# Shaping a minibinder for UPF0102 protein SALB1_2314

The target is UPF0102 protein SALB1_2314, from Gammaproteobacteria.

Target sequence: MVVGRLSRLTVGRDAETRVDRAARRHGWKRVARNYTVRGGELDLVYRTADLLVVVEVRYRSRDDYGGAVASVTPRKQRRIVLATRHLLAAHPEYADLAVRFDVVGVDDSDDFNWIENAFHAE

Starting minibinder, 68 residues: MLSPEERRYAELRAEYDRLRIRWLELRREMRRSGGGDPELQAEFEEVSRQLRVVQNEIFKVLFIIDAQ

Modelled complex:
Amino acid sequence: MVVGRLSRLTVGRDAETRVDRAARRHGWKRVARNYTVRGGELDLVYRTADLLVVVEVRYRSRDDYGGAVASVTPRKQRRIVLATRHLLAAHPEYADLAVRFDVVGVDDSDDFNWIENAFHAE
Amino acid sequence: MLSPEERRYAELRAEYDRLRIRWLELRREMRRSGGGDPELQAEFEEVSRQLRVVQNEIFKVLFIIDAQ
Repeated sequence: MVVGRLSRLTVGRDAETRVDRAARRHGWKRVARNYTVRGGELDLVYRTADLLVVVEVRYRSRDDYGGAVASVTPRKQRRIVLATRHLLAAHPEYADLAVRFDVVGVDDSDDFNWIENAFHAE
Repeated sequence: MLSPEERRYAELRAEYDRLRIRWLELRREMRRSGGGDPELQAEFEEVSRQLRVVQNEIFKVLFIIDAQ
């Protein structure tokens, strides 16, 4: 391994890839990654048996004052919800699934905090 | 040869699978009862809570394994 955390110049993408591997190894089916529409974007989207799970991945240094959820501002939440509505409109097969918005915090020490139902669509 | 983390994952996965089976049984029973049985509802909520805890532990250990 190259000097530990120097590769973290791409830390957001690296964290997202690691979260994706964990979710898929756990058995969640990936619906989308880096899904982008005008006005919004989704990091990771999964289907479980009964849920569509939208996952926002936040890399944060230990110096951040807020938690991972606090770093997903109301404006960011609205953008995530908008993009989710676009995704659902494009995939009628998911129309009957409940949607859950999760936030995953990953820090410099590879600490990992998965927060389900971090926020709700209004 | 499994690492300690891989052994922990296998243990957590077994517990997850047992809880998932019970969760499915409870959901089926609640559908049959029309959702009016408060004792059944309480057990379903508790198993759902336990599944979330075990799932979080699974993701933590998988994250460590992936870093290796």

Every structure and binding effect described here is a computational prediction, not a measurement.

## Along the binder's helices

What happens when the binder's helix 2 takes Q to E at position 55 and F to R at position 63? This candidate is predicted to bind worse than the starting design, which remains the current lead. Both replacements add a charge, and one removes an aromatic ring. Neither design can be placed reliably on the target, so there are no contacts to explain the difference.

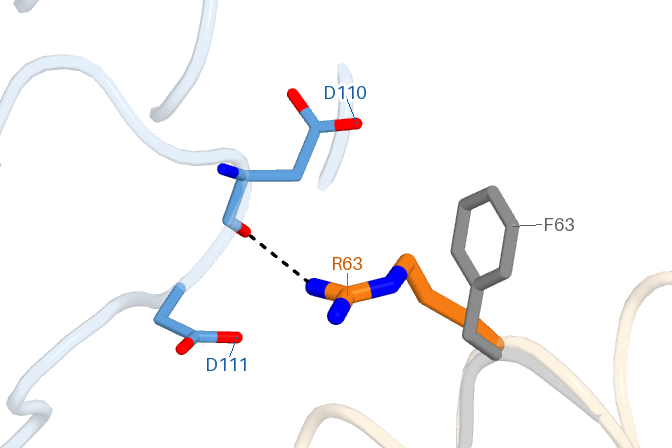
F to R at position 63 near target D110 and D111, with the old binder laid onto the new pose; the old side chain is gray, the new one orange and target residues blue. Only one of the repeated predictions is pictured each time, with dashes for its possible hydrogen bonds; the text goes by what most predictions agree on, which may be fewer bonds.

How about L to F at position 51, also in helix 2? The replacement is expected to hurt. It trades a branched hydrophobic side chain for a larger, flat one, but with the binding arrangement still uncertain, the cause is unclear.

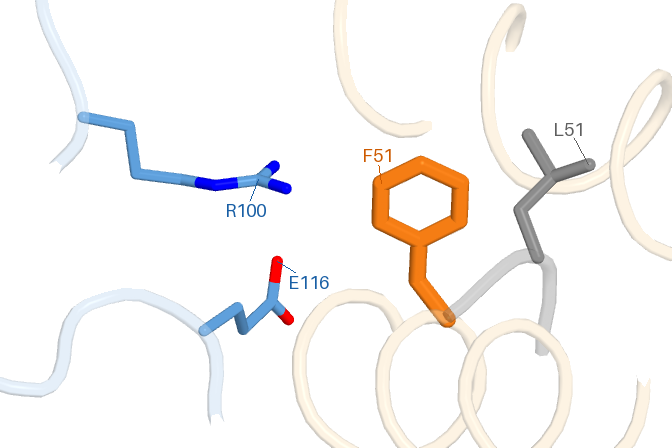
L to F at position 51, with target R100 and E116.

What comes of R to K at position 27 in helix 1, plus A to Y at position 67 in helix 2? The candidate is expected to be a weaker binder. Lysine keeps the positive charge with fewer hydrogen-bond donors, while tyrosine adds bulk near the chain's end. Neither can be assigned a dependable target partner.

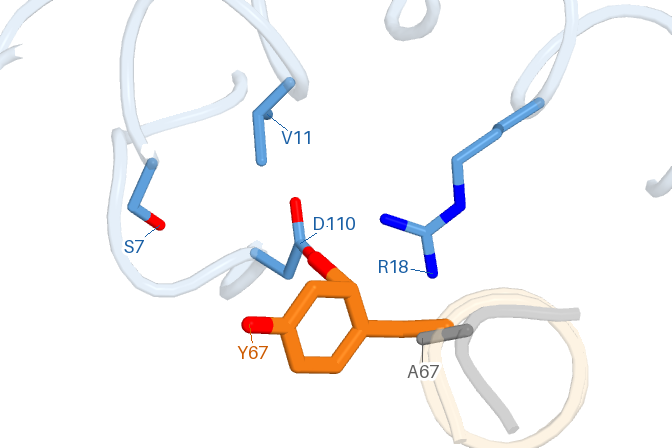
A to Y at position 67, with target S7, V11, R18 and D110.

Does helix 2 benefit from F to L at position 59 and D to L at position 66? The pair is predicted to diminish binding. A ring and a negative charge both give way to aliphatic side chains, and the binder still has no well-defined place on the target.

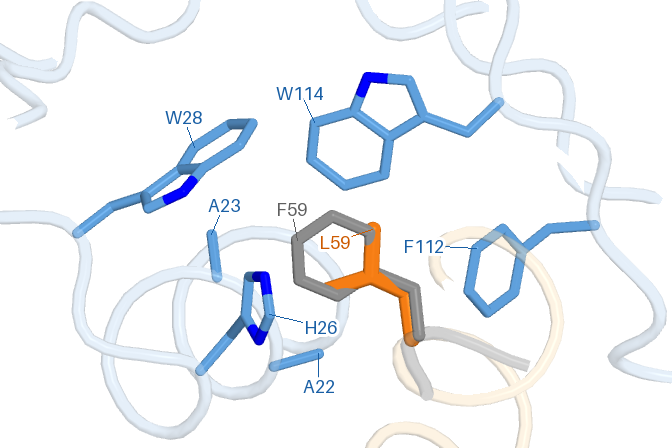
F to L at position 59, among target A22, A23, H26, W28, F112 and W114.

What if that helix takes Q to D at position 55, F to I at position 59 and I to Y at position 65? This candidate is predicted to bind more weakly. It brings in a short acid, a branched hydrophobe and a polar aromatic together, and the modelled complex is too uncertain to separate their effects.

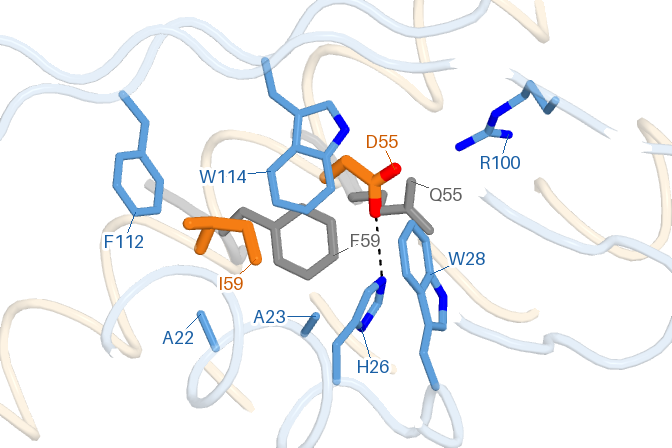
F to I at position 59 and Q to D at position 55, with target residues including H26, W28, F112 and W114.

How do R to H at position 27 and L to D at position 62 fare? They are expected to hurt. Helix 1 loses a long cation and helix 2 swaps a hydrophobe for an acid, making the binder more negative. Without a trustworthy placement, it is impossible to say whether charge is the reason.

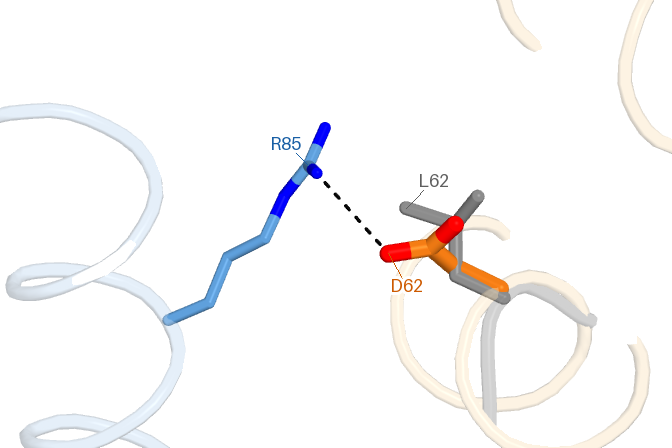
L to D at position 62 near target R85, with the old binder laid onto the new pose.

And the neighboring replacements L to F at position 62 and F to D at position 63? The candidate is predicted to bind worse. In effect, the ring moves back one residue and an acid fills its old place. How the binder meets the target remains unresolved.

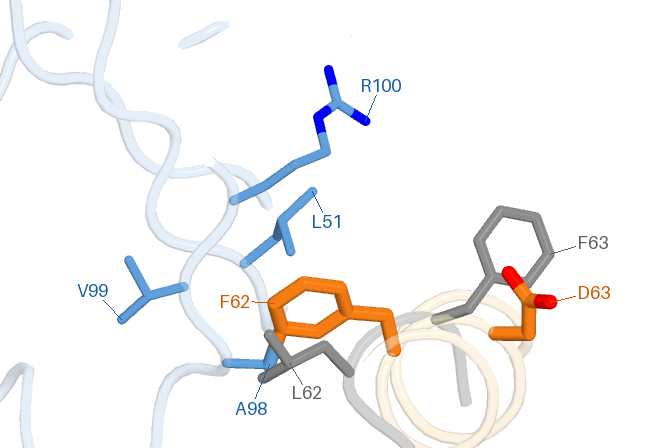
L to F at position 62 and F to D at position 63 near target L51, A98, V99 and R100, with the old binder laid onto the new pose.

What about R to V at position 13 in helix 1 with N to H at position 56 in helix 2? A weaker binder is expected, so the starting design is still the current lead. Valine generally suits helices less well than arginine, and histidine is bulkier than asparagine, but no reliable contacts tie either property to the result.

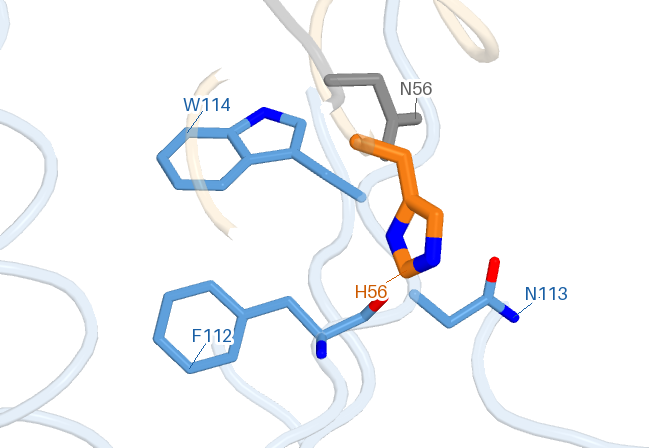
N to H at position 56, with target F112, N113 and W114.

What follows from Q to F at position 55 and F to M at position 59? This candidate is predicted to bind better and becomes the current lead. The binder now has a well-defined position. Its F55 rests against target H26, W28 and W114, and one helical turn along, its M59 nestles among target A22, A23, H26, F112 and W114. A plausible reading is that a ring suits this aromatic patch better than a polar amide does, while flexible methionine adapts to the space beside it. The two replacements arrive together, so neither gets sole credit.

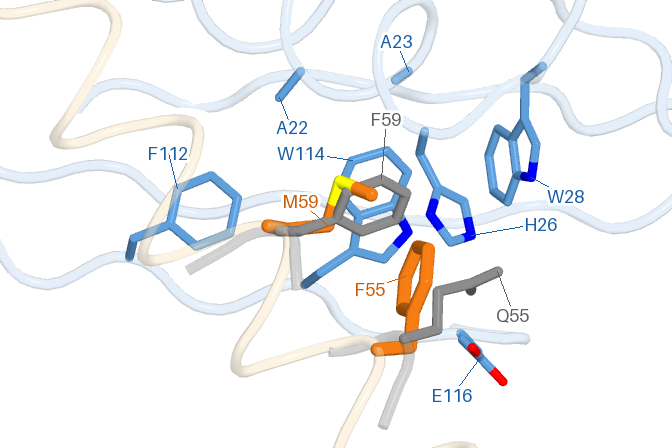
F to M at position 59 and Q to F at position 55, with target A22, A23, H26, W28, F112, W114 and E116.

## Around the far end of helix 2

Does one extra methylene matter, in D to E at position 66? It is predicted to boost binding, and the replacement joins the current lead. Binder D66 lies against target R18 and R21 and forms salt bridges with both. E66 instead makes a salt bridge with target R25, while staying against R21 and adding a backbone hydrogen bond to it.

Elsewhere, binder R13 gains a hydrogen bond to target H26, binder N56 gains one to target N113, and binder A67 meets target R18. The longer acid may reach this basic helix in a way that lets the rest of the binder sit better.

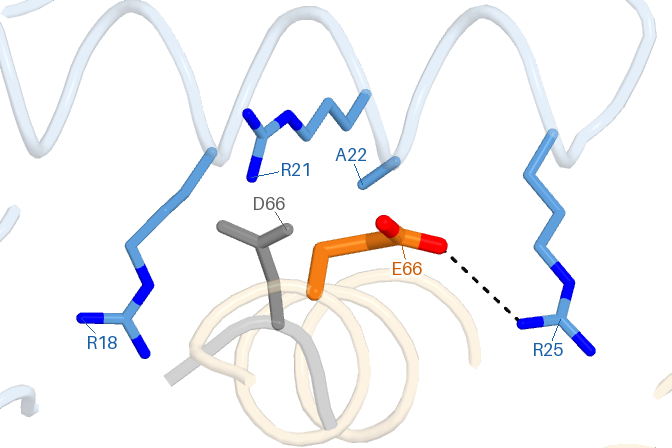
D to E at position 66, with target R18, R21, A22 and R25.

What is the effect of R to V at position 52, N to G at position 56 and E to L at position 66? The candidate is predicted to bind more weakly and is set aside. Position 52 only grazes target E116 either way. G56 loses asparagine's hydrogen bonds to target N113 and the W114 backbone, and L66 touches target R21 and A22 but cannot keep the salt bridge to R25. Binder F63 and A67 also lose contact with target V19 and R18, respectively. These losses seem to outweigh a new salt bridge between binder R20 and target D50.

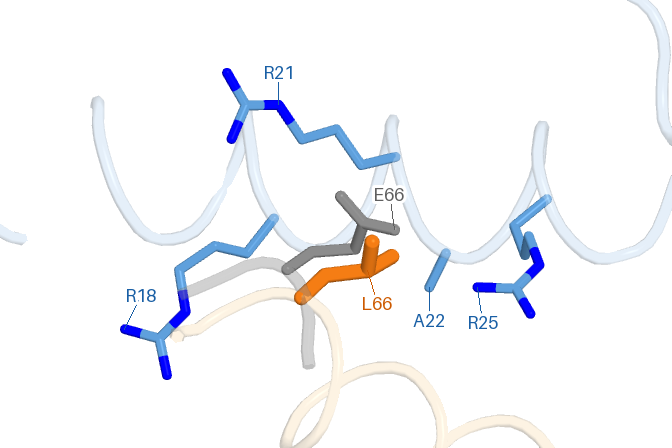
E to L at position 66, with target R18, R21, A22 and R25.

How does F to K at position 63 fare? It is expected to hurt badly. In the current lead, F63 sits against target R18, V19, V106, D110 and F112, with a backbone hydrogen bond to R18. With lysine there, the binder no longer has a reliable placement. In this arrangement, a charged chain is probably a poor substitute for a ring on a partly hydrophobic surface.

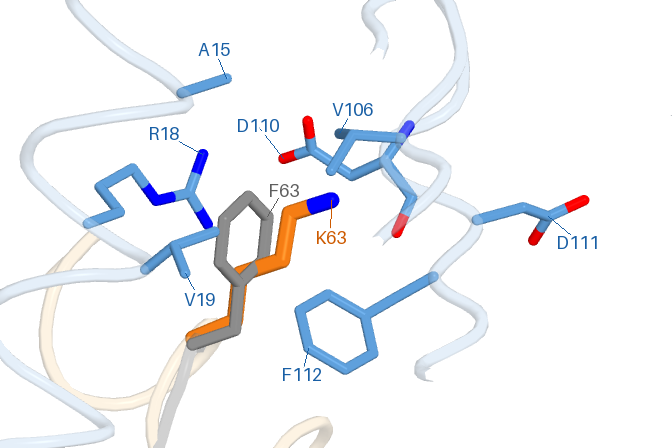
F to K at position 63 near target R18, V19, V106, D110, D111 and F112, with the candidate laid onto the earlier pose.

## Target H26 and its surroundings

What do Y to Q at position 9, R to G at position 13 and R to A at position 52 do together? The candidate is predicted to bind far worse, and its position becomes uncertain. In the current lead, Y9 only brushes target R25 and H26, as R52 does target E116, but R13 hydrogen-bonds to both the side chain and backbone of target H26. Losing those bonds and putting flexible glycine in helix 1 is a plausible cause, though not an isolated one.

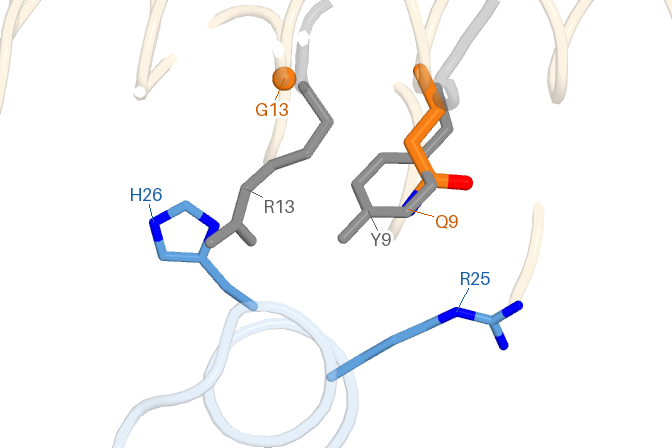
R to G at position 13 and Y to Q at position 9, with target R25 and H26.

What about R to Y at position 13, F to V at position 55 and E to K at position 66? This is expected to be a much weaker binder, with no settled placement. It gives up the arginine bonded to target H26, the ring against target H26, W28 and W114, and the acid paired with target R25. Lysine would also bring a positive charge toward the target's arginines. Any of these could contribute.

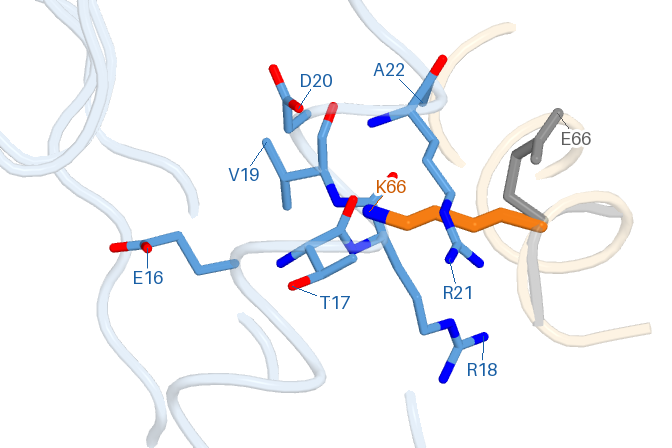
E to K at position 66 beside target E16 through A22, with the candidate laid onto the earlier pose.

How does helix 2 respond to F to I at position 55, N to V at position 56 and L to Y at position 62? The set is predicted to diminish binding sharply, leaving the complex poorly defined. Isoleucine lacks the flat face that F55 offers the aromatic patch, and valine cannot reproduce N56's hydrogen bonds to target N113 and W114. Tyrosine may also be too large where L62 meets target A22, R25 and H26.

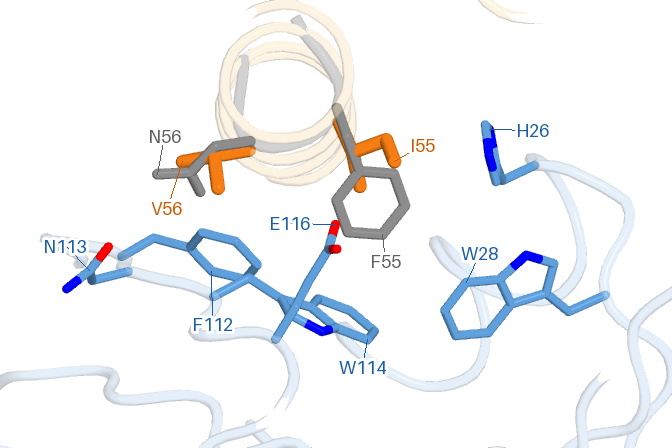
F to I at position 55 and N to V at position 56 near target H26, W28, N113 and W114, with the candidate laid onto the earlier pose.

What comes of E to D at position 5, Y to H at position 16 and F to K at position 63? This candidate is predicted to bind far more tightly, and all three replacements enter the current lead. In helix 1, position 5 has no lasting target contact before or after. Y16 leans on target H26, whereas H16 hydrogen-bonds to target E116. In helix 2, K63 trades the ring's contacts for a salt bridge with target D111 and a hydrogen bond to the backbone of target S109.

The binder also shifts. Its Y9 now hydrogen-bonds to target H26, and both Y9 and R13 press against that residue. In exchange, R13 loses its bond to the H26 side chain, N56 loses its bond to target N113, and M59 leaves target A22.

The same lysine alone is expected to hurt badly, so its value depends on one or both helix 1 replacements. H16 may favor a placement in which K63 finds an acidic partner, although a role for D5 cannot be excluded.

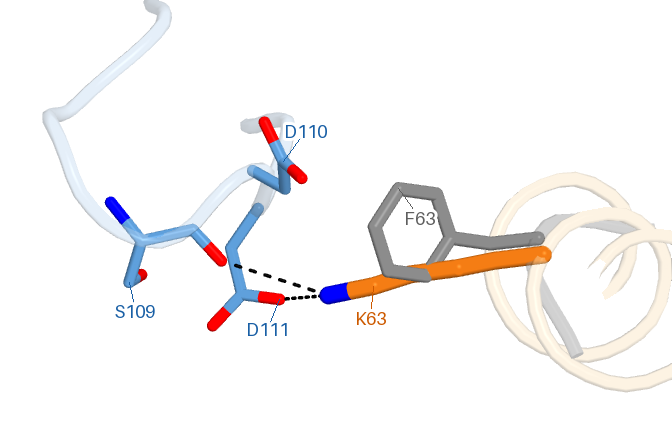
F to K at position 63 near target S109, D110 and D111, with the old binder laid onto the new pose.

## Across the target's strands and loops

What happens with W to Q at position 23, M to Y at position 59 and E to Q at position 66? The candidate is predicted to bind much worse and cannot be placed with confidence. In the current lead, W23 lies against target R100 and N117, M59 fits among target H26, F112 and W114, and E66 now pairs with target R21. The glutamines remove a broad ring and a salt-bridging charge, while rigid tyrosine may crowd methionine's site. Their separate costs are unknown.

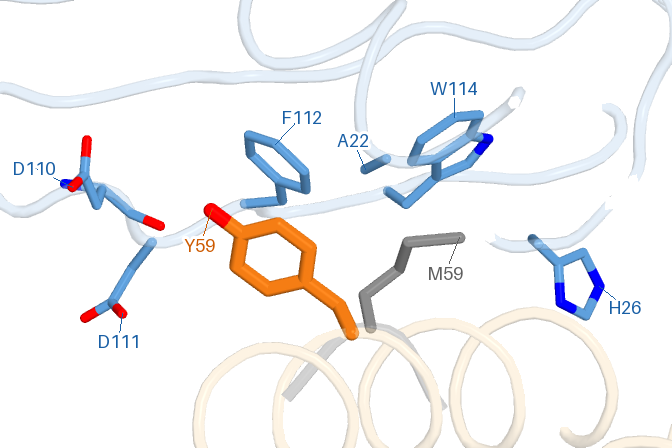
M to Y at position 59 near target A22, H26, F112 and W114, with the candidate laid onto the earlier pose.

How about R to Y at position 52 with L to V at position 62? A far weaker binder is expected, again without a clear placement. Since the shift, R52 runs along target I115 and E116 and hydrogen-bonds to the backbones of E116 and N117, a pattern tyrosine is unlikely to match. The shorter valine may also fail to reach target H26 as L62 does.

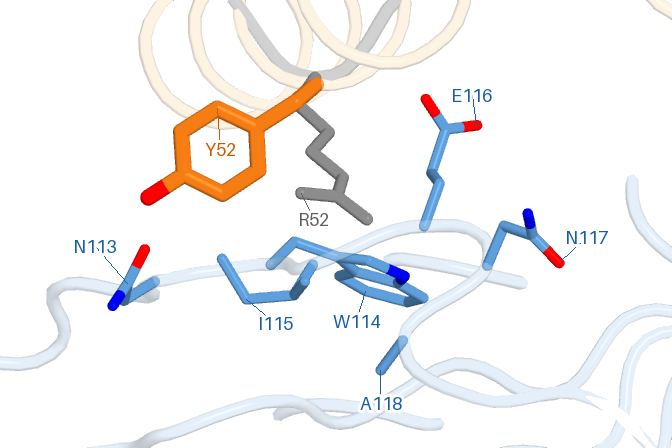
R to Y at position 52 beside target N113 through A118, with the candidate laid onto the earlier pose.

What do R to I at position 27 and L to N at position 51 bring? They are expected to hurt, so the current lead stays. Binder R27 donates a hydrogen bond to the backbone of target V99, whereas I27 finds no consistent partner. Binder position 51 only skims target E116 in either form. The lost bond is the visible explanation, but asparagine may also make helix 2 less stable.

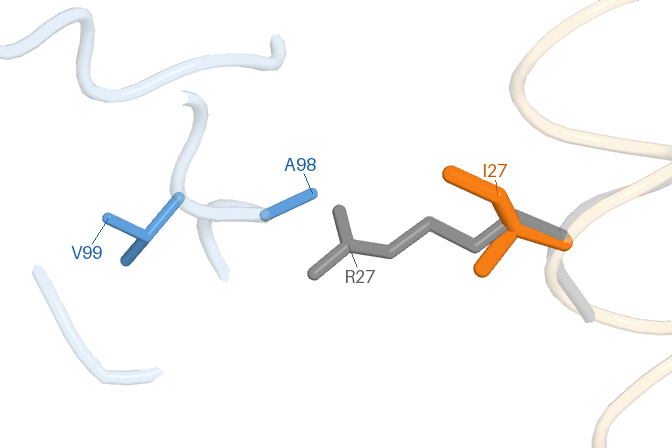
R to I at position 27, with target A98 and V99.

## The whole interface

The best design overall is predicted to bind far better than the start, and its modelled interface is well defined. It carries E to D at position 5, Y to H at position 16, Q to F at position 55, F to M at position 59, F to K at position 63 and D to E at position 66.

Its sequence is: MLSPDERRYAELRAEHDRLRIRWLELRREMRRSGGGDPELQAEFEEVSRQLRVVFNEIMKVLKIIEAQ

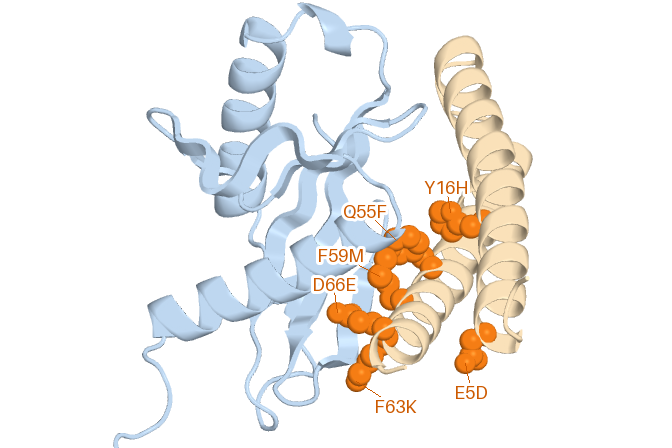
The final complex, with the target pale blue, the binder pale orange and side chains that differ from the start as orange spheres.

The predictions favor a hydrophobic center on helix 2: an aromatic F55 and a flexible M59 against the patch formed by target H26, W28, F112 and W114. Binder I58 and L62 also cover target H26, while Y9 and R13 reach it from helix 1 with hydrogen bonds.

Around that center, they favor side chains that donate hydrogen bonds to the target's backbone: R27 to target V99, R52 to target E116 and N117, and N56 to target W114. Binder H16 supplies a polar partner for target E116, and W23 a broad ring for target R100 and N117. Opposite charges complete the interface, pairing binder R20 with target D50, K63 with target D111 and E66 with target R21. Glutamate is preferred to aspartate at position 66, and lysine at position 63 is favored only alongside the replacements at positions 5 and 16.

The predictions disfavor candidates that put an acid or a smaller aliphatic residue at position 55, exchange M59 for tyrosine, replace L62, remove the acid at position 66 or strip out the hydrogen-bond donors. These warnings come from replacements made in combination, so they apply more firmly to those combinations than to any single residue.